User: The target is a Nudix hydrolase domain-containing protein from the Terrabacteria group: MDAYIRVGIGVLILQNGRLLLGHRVCNAADTGGIYEPDSWCLPGGKQEYGETILEDAVRETKEETNLDIKDLQVYCAVDDLQPGKHYVTIQVIARACSGTLCVMEPEKQDVWKWFPVDQLPKNIYTPSKKFIDAYLRTQKQDYLQEVRRKETL

The starting design is a 92-residue minibinder: SSGFSEEFQEKLKESTDAANVFANLLNSRPAAQIKKATGKTPSELSEFADSLSVLRGIAREAKKNGEPVPGKDLINEKIREVQARIAQLEAQ

The two are predicted to dock like this:
């Protein structure tokens, strides 16, 4: 079987008004090993056999960033369709993390950085951008409903 | 845009500085000290900071599009709360 639909995980780690993104390397040694180089991505990766979605989120985050995440919620699924690539990516929100942030896999991401939610970089890896945009859209909708309620009281 | 456009822009700039100071304080202080100073857990304050960051983004987009900022009073209220929490933490 040469074509598979794979399950991926993306993790939106929210802390103190910021979210975590890693910079995808520009010069991959085997040029075919990384999609959308020189873009910013959420922690994440492929689900492995025998893992739950949340176990995958914890493992990938630890392997890439050295952070331990908690208070997890499955948020949505996003299709990622590109030539030679077919993923369904399960998006997980983590509302707590601990540990010392480190670049654990420098051949994939060369820096991890906390960005204010309202000051994100422009070049975000497509599956991560879809997730972040969906999150922000929901937060805006919730806020606008709150404003309407207060104006009617 | 309103007659208070310049004043609100200054508050947004102040809120950016305050948000950064707040995030740094929350990251650098032990949870027990945060709780003692503010009466809130780090998680409660983090969730509040997340909300404010989203609201600042909404305000920026409205200004970029030339539209009124929805819920300006609510945003101002949250900015004042962040400033109060900073003062509590810095008094320690």
């Amino acid at each position: 079987m040469d074509a598979y639909i794979r399950v991926g995980i993306g993790v939106l780690i929210l802390q103190n008004g910021r979210l975590l993104l890693g910079h995808r390397v520009c010069n991959a040694a085997d040029t075919g090993g990384i999609y959308e180089p020189d873009s910013w991505c959420l922690p994440g990766g492929k689900q492995e056999y025998g893992e739950t979605i949340l176990e995958d989120a914890v493992r990938e985050t630890k392997e890439e960033t050295n952070l331990d995440i908690k208070d997890l919620q499955v948020y949505c699924a996003v299709d990622d369709l590109q030539p030679g690539k077919h993923y369904v990516t399960i998006q997980v929100i983590a509302r707590a993390c601990s540990g010392t942030l480190c670049v654990m896999e420098p051949e994939k991401q060369d820096v991890w950085k906390w960005f204010p939610v309202d000051q994100l970089p422009k070049n975000i890896y497509t599956p991560s951008k879809k997730f972040i945009d969906a999150y922000l859209r929901t937060q805006k909708q919730d806020y606008l409903q709150e404003v309407r309620r207060k104006e009617t009281l | 845009s309103s007659g208070f456009s310049e004043e609100f822009q200054e508050k947004l700039k102040e809120s950016t500085d305050a948000a950064n100071v707040f995030a740094n304080l929350l990251n650098s202080r032990p949870a027990a000290q945060i709780k003692k100073a503010t009466g809130k857990t780090p998680s409660e304050l983090s969730e509040f900071a997340d909300s404010l960051s989203v609201l600042r983004g909404i305000a920026r987009e409205a200004k970029k599009n030339g539209e009124p900022v929805p819920g300006k009073d609510l945003i101002n209220e949250k900015i004042r709360e962040v400033q109060a929490r900073i003062a509590q933490l810095e008094a320690q």

How does it sit?

Expert: Binder helices 1 and 3 meet target N16, G17 and R18, and helix 3 also reaches target D118. Helix 3, the following loop and helix 4 lie against the target helix carrying Y143. All structures and binding outcomes here are computed, not measured.

User: Each candidate mutates the baseline, the best binder so far. What does N20L+I58L do?

Expert: In helix 1, N20 hydrogen-bonds to target R18; in helix 3, I58 rests against target K140 and Y143. The pair is predicted to weaken binding greatly. No reliable pose emerges to explain why.

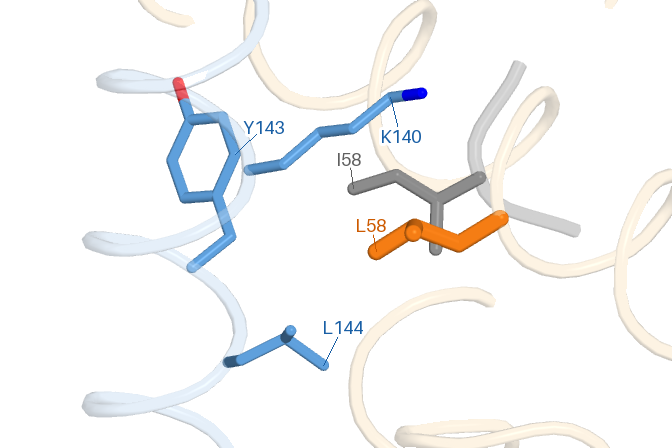
I58L beside target K140, Y143 and L144, with the old side chain gray, the new orange and target residues blue. In every panel, a dashed line is a polar contact in that particular model; the text follows the consensus of the predictions, so the two can differ.

User: And D50N+S53D?

Expert: Both helix 3 residues hydrogen-bond to the backbone of target G17. This candidate is predicted to bind far worse, and its placement is uncertain.

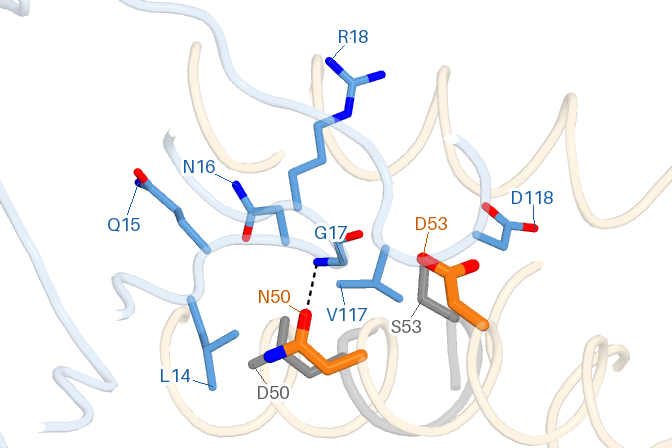
D50N+S53D near target G17, V117 and D118.

User: What about D50N alone?

Expert: Replacing only the aspartate against target G17 is predicted to strengthen binding, and D50N enters the baseline. N50 touches target L14 and hydrogen-bonds to the backbone of N16 and G17, perhaps because an amide can both donate and accept. This implicates S53D in the previous loss.

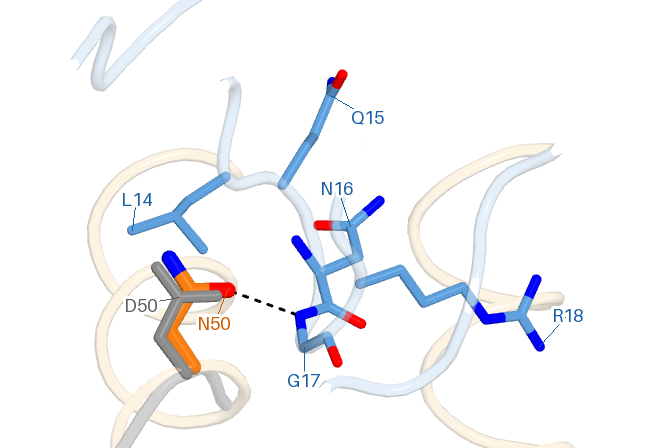
D50N beside target L14, N16 and G17.

User: How about N20Y+L26N?

Expert: In helix 1, N20 now grazes target R18 and P116, while L26 leans on target N16. The pair is predicted to be very damaging. Y20 lies against target N16 and R18, but N26 has no lasting contact; losing leucine's packing may contribute.

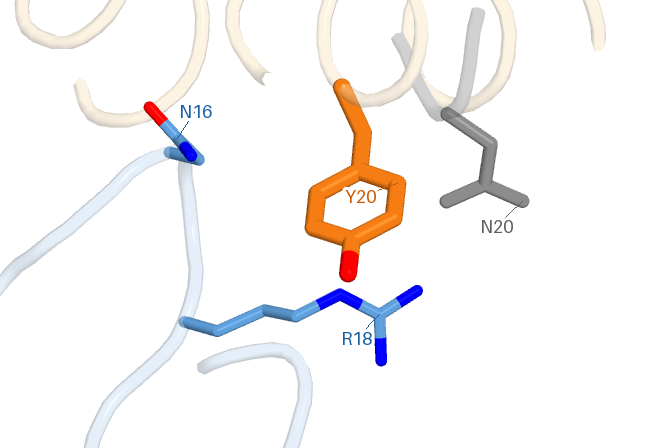
N20Y near target N16 and R18, with the old binder overlaid on the new pose.

User: What of L26Q+P70I?

Expert: L26 touches target N16; the loop's P70 touches target L144 and hydrogen-bonds through its backbone to Y143. These mutations are predicted to diminish binding sharply, leaving no dependable pose to interpret.

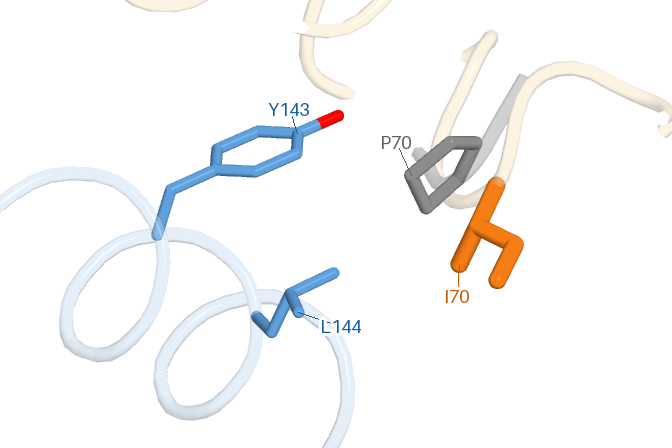
P70I beside target Y143 and L144.

User: And L26T+V54Q?

Expert: L26 contacts target N16, and V54 in helix 3 contacts target Q139. The candidate is predicted to bind much worse, with no clear placement. Both changes add polarity, but their effects cannot be separated.

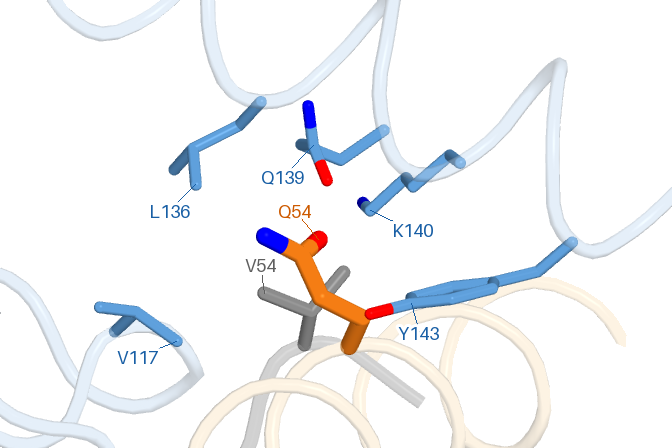
V54Q near target V117, L136 and Q139.

User: What happens with S53L+L55F?

Expert: S53 hydrogen-bonds to the target backbone at G17 and V117; L55, also in helix 3, meets target Y143. The pair is predicted to weaken binding severely. The pose is unresolved, though leucine would lack serine's hydrogen-bonding hydroxyl.

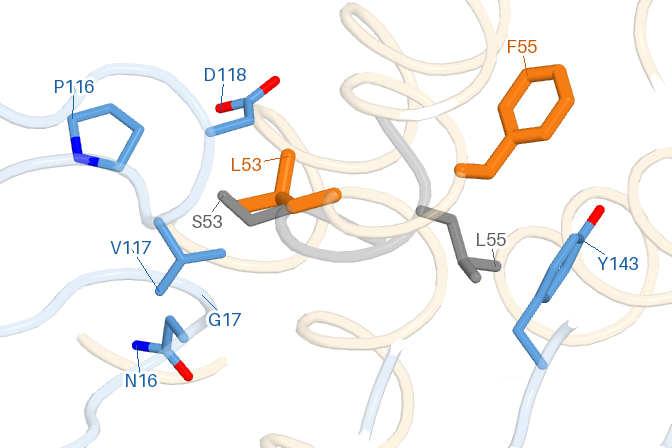
S53L+L55F with target G17, V117 and Y143.

User: How does R56L fare?

Expert: R56 in helix 3 forms a salt bridge with target D118. Its replacement is predicted to be tolerated, with binding about level, and is not kept. L56 only brushes D118, but binder A23 and N24 gain contacts with target N16 and R18 respectively, possibly compensating.

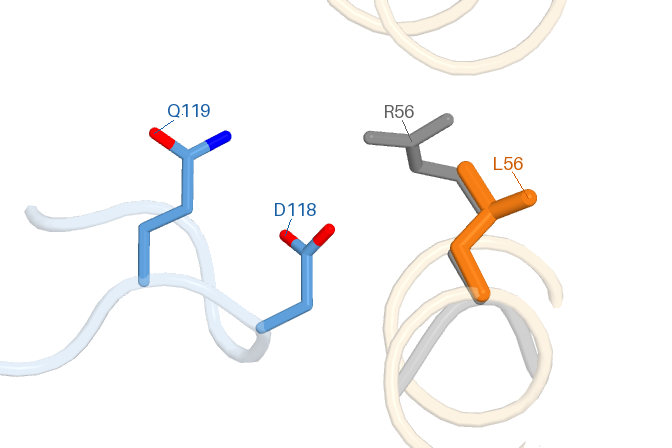
R56L beside target D118 and Q119.

User: And N27A+L55A?

Expert: N27 in helix 1 now only skims target N16, and L55 rests on target Y143. The pair is predicted to boost binding and joins the baseline. Both alanines keep those contacts. Binder N24 gains a hydrogen bond to target R18, while binder E77 and K78 form salt bridges with target K150 and E146. Smaller side chains may let the helices settle better, though neither mutation is isolated.

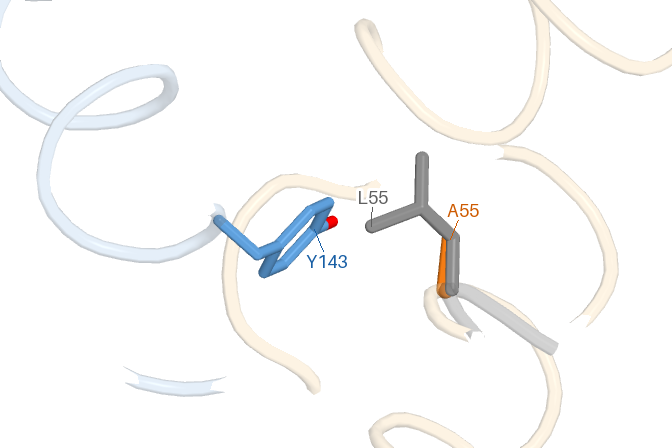
L55A beside target Y143.

User: What about S46Q+A49L?

Expert: Both helix 3 residues touch target N16, and S46 hydrogen-bonds to its backbone and side chain. The candidate is predicted to bind worse. Both replacements still touch N16, but Q46 hydrogen-bonds to the backbone of target R95 instead, and helix 1 loses contacts. Added bulk may displace it.

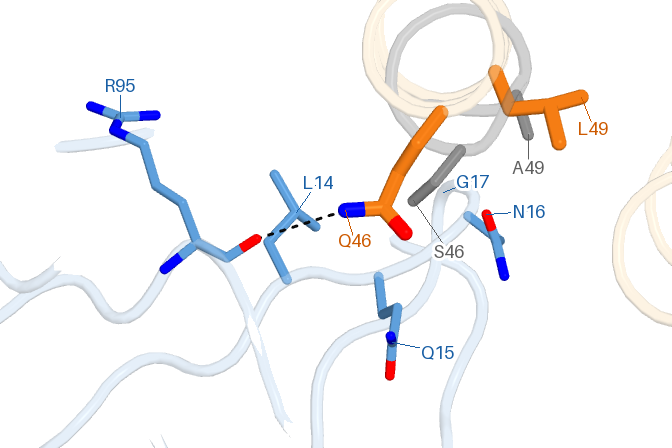
S46Q+A49L near target Q15, N16 and R95.

User: And N24D+L74F?

Expert: N24 in helix 1 hydrogen-bonds to target R18; L74 in helix 4 contacts target Y143, E146, V147 and K150. Binding is predicted to stay much the same, so the baseline stands. D24 forms a salt bridge with target R18 and F74 keeps leucine's partners, but binder K78 loses its bridge, perhaps offsetting any gain.

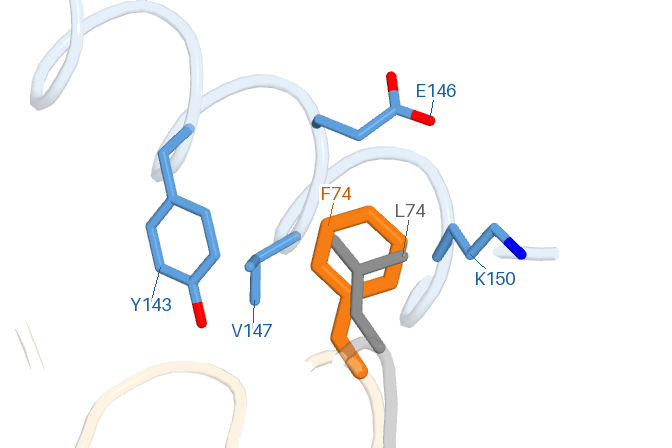
L74F with target Y143, E146, V147 and K150.

User: What does R56K+K78A do?

Expert: R56 bridges to target D118, and K78 in helix 4 to target E146. The pair is predicted to be advantageous and is carried forward. K56 touches D118 without a salt bridge, and A78 has no stable partner. Binder T16, S53 and P70 gain contacts with target Q119, V117 and Y143 respectively, while binder V54 and L74 lose some. A shifted fit may outweigh the lost bridges.

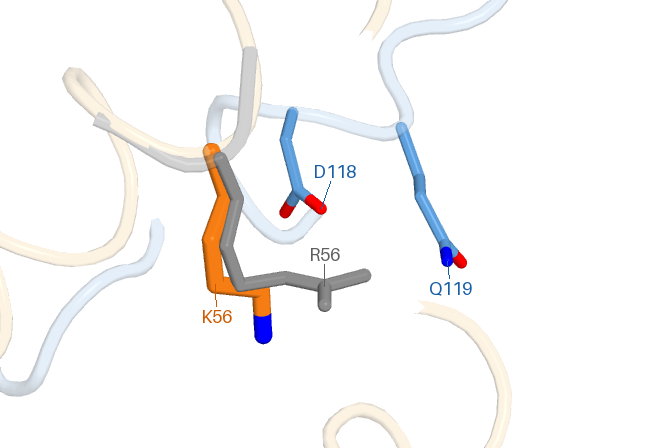
R56K beside target D118 and Q119.

User: How about A49E?

Expert: A49 sits against target N16. The mutation is predicted to diminish binding greatly. E49 still touches N16, but packing on target R18, V117 and Y143 is reduced. Glutamate's size or charge may disturb the fit.

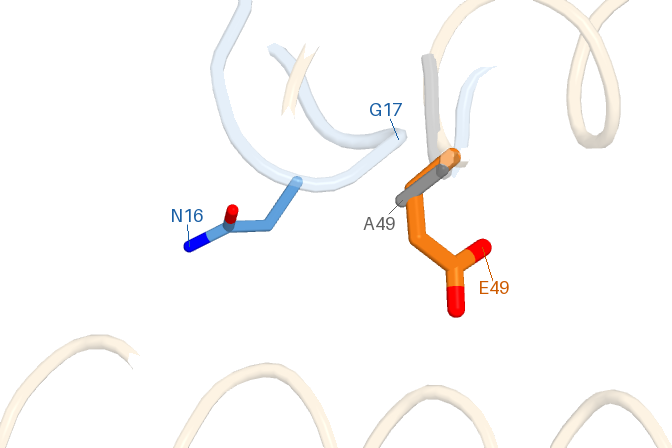
A49E beside target N16 and G17.

User: And N24S+S46N?

Expert: N24 now just grazes target R18, while S46 hydrogen-bonds to target N16. This candidate is predicted to bind far worse. S24 makes no persistent contact, and N46 keeps the bond to N16's backbone but loses the one to its side chain, which may matter.

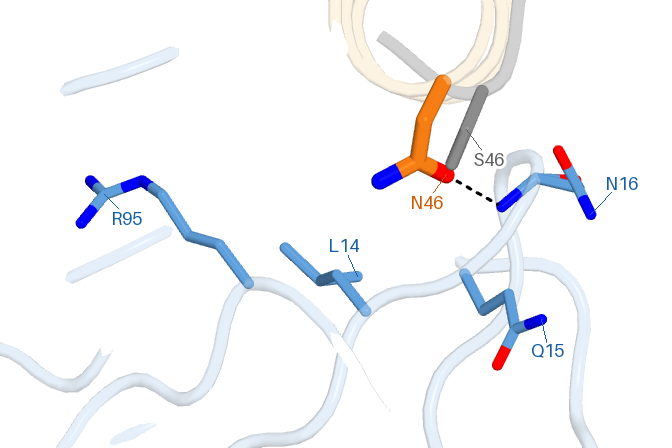
S46N near target Q15 and N16.

User: What of N20Y+V54F?

Expert: N20 lightly touches target P116, as V54 does target V117, L136 and Q139. The pair is predicted to be highly damaging. Y20 skims target R18, and F54 packs among target L14, V117, Y135, L136 and Q139, while binder T16, S53 and R60 lose contacts. The phenyl ring may wedge the surfaces apart, though N20Y could also be responsible.

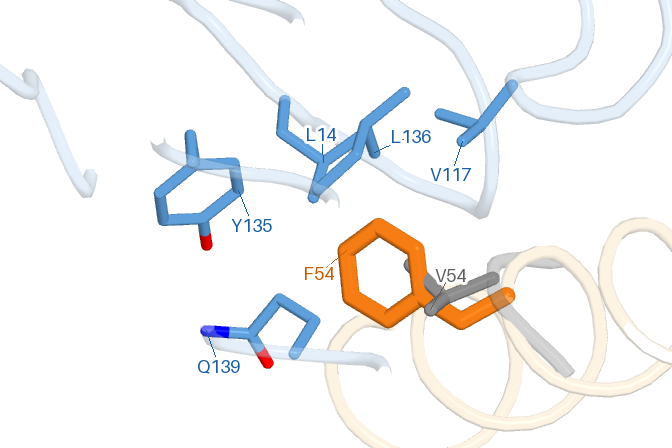
V54F among target L14, V117, Y135, L136 and Q139.

User: And S46Y?

Expert: Replacing the serine bonded to target N16 is predicted to weaken binding greatly. Y46 touches N16 without those hydrogen bonds, and binder T16 and L26 lose their contacts. The site seems to suit a short hydroxyl side chain.

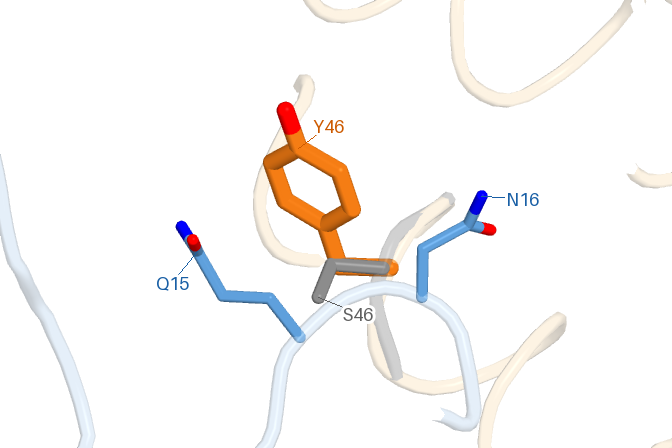
S46Y beside target Q15 and N16.

User: What about N50S+K56N?

Expert: N50 touches target L14 and bonds to the backbone of N16 and G17; K56 rests on target D118. The candidate is predicted to bind much worse. S50 retains only the G17 bond, N56 hardly reaches D118, and binder T16, S46 and S53 lose hydrogen bonds. The shorter side chains may loosen this network.

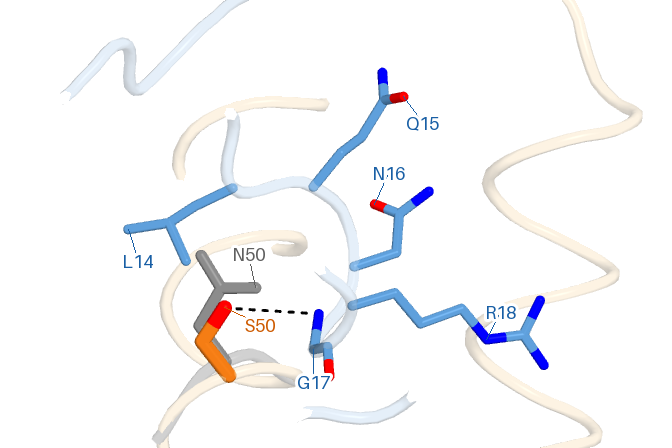
N50S near target L14, N16 and G17.

User: Which design is best overall?

Expert: The one carrying N27A+D50N+L55A+R56K+K78A, predicted to bind far better than the start, with a confidently modelled interface: SSGFSEEFQEKLKESTDAANVFANLLASRPAAQIKKATGKTPSELSEFANSLSVAKGIAREAKKNGEPVPGKDLINEAIREVQARIAQLEAQ

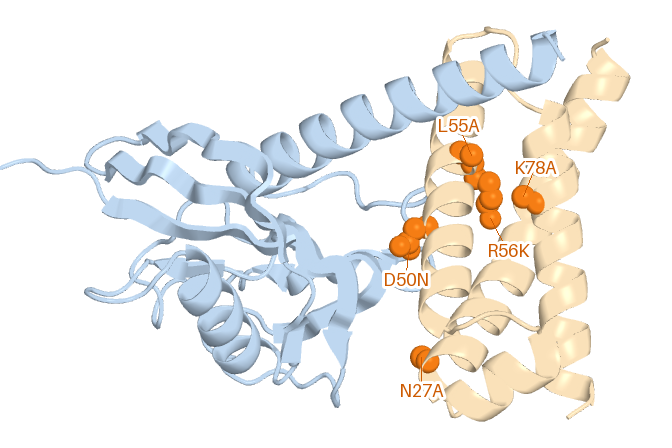
The final complex, with the target pale blue, the binder pale orange and side chains differing from the start as orange spheres.

User: What does this target want from a binder?

Expert: The predictions favor compact, neutral hydrogen-bonding side chains around the target's N16 and G17 loop: binder S46, N50 and S53, flanked by nonpolar L26 and small A49. Along the target helix, they favor nonpolar packing from binder A55, I58, P70 and L74, with backbone bonds from P70 and G71 to target Y143. Binder R60 and E61 pair with the opposite charges of target D118 and K140, whereas salt bridges from positions 56 and 78 appear dispensable.

They disfavor larger residues at binder positions 46 and 49 and aspartate at 53. Polar residues at 26 and bulk at 20, 53 or 54 also look risky, though that evidence comes only from paired mutations.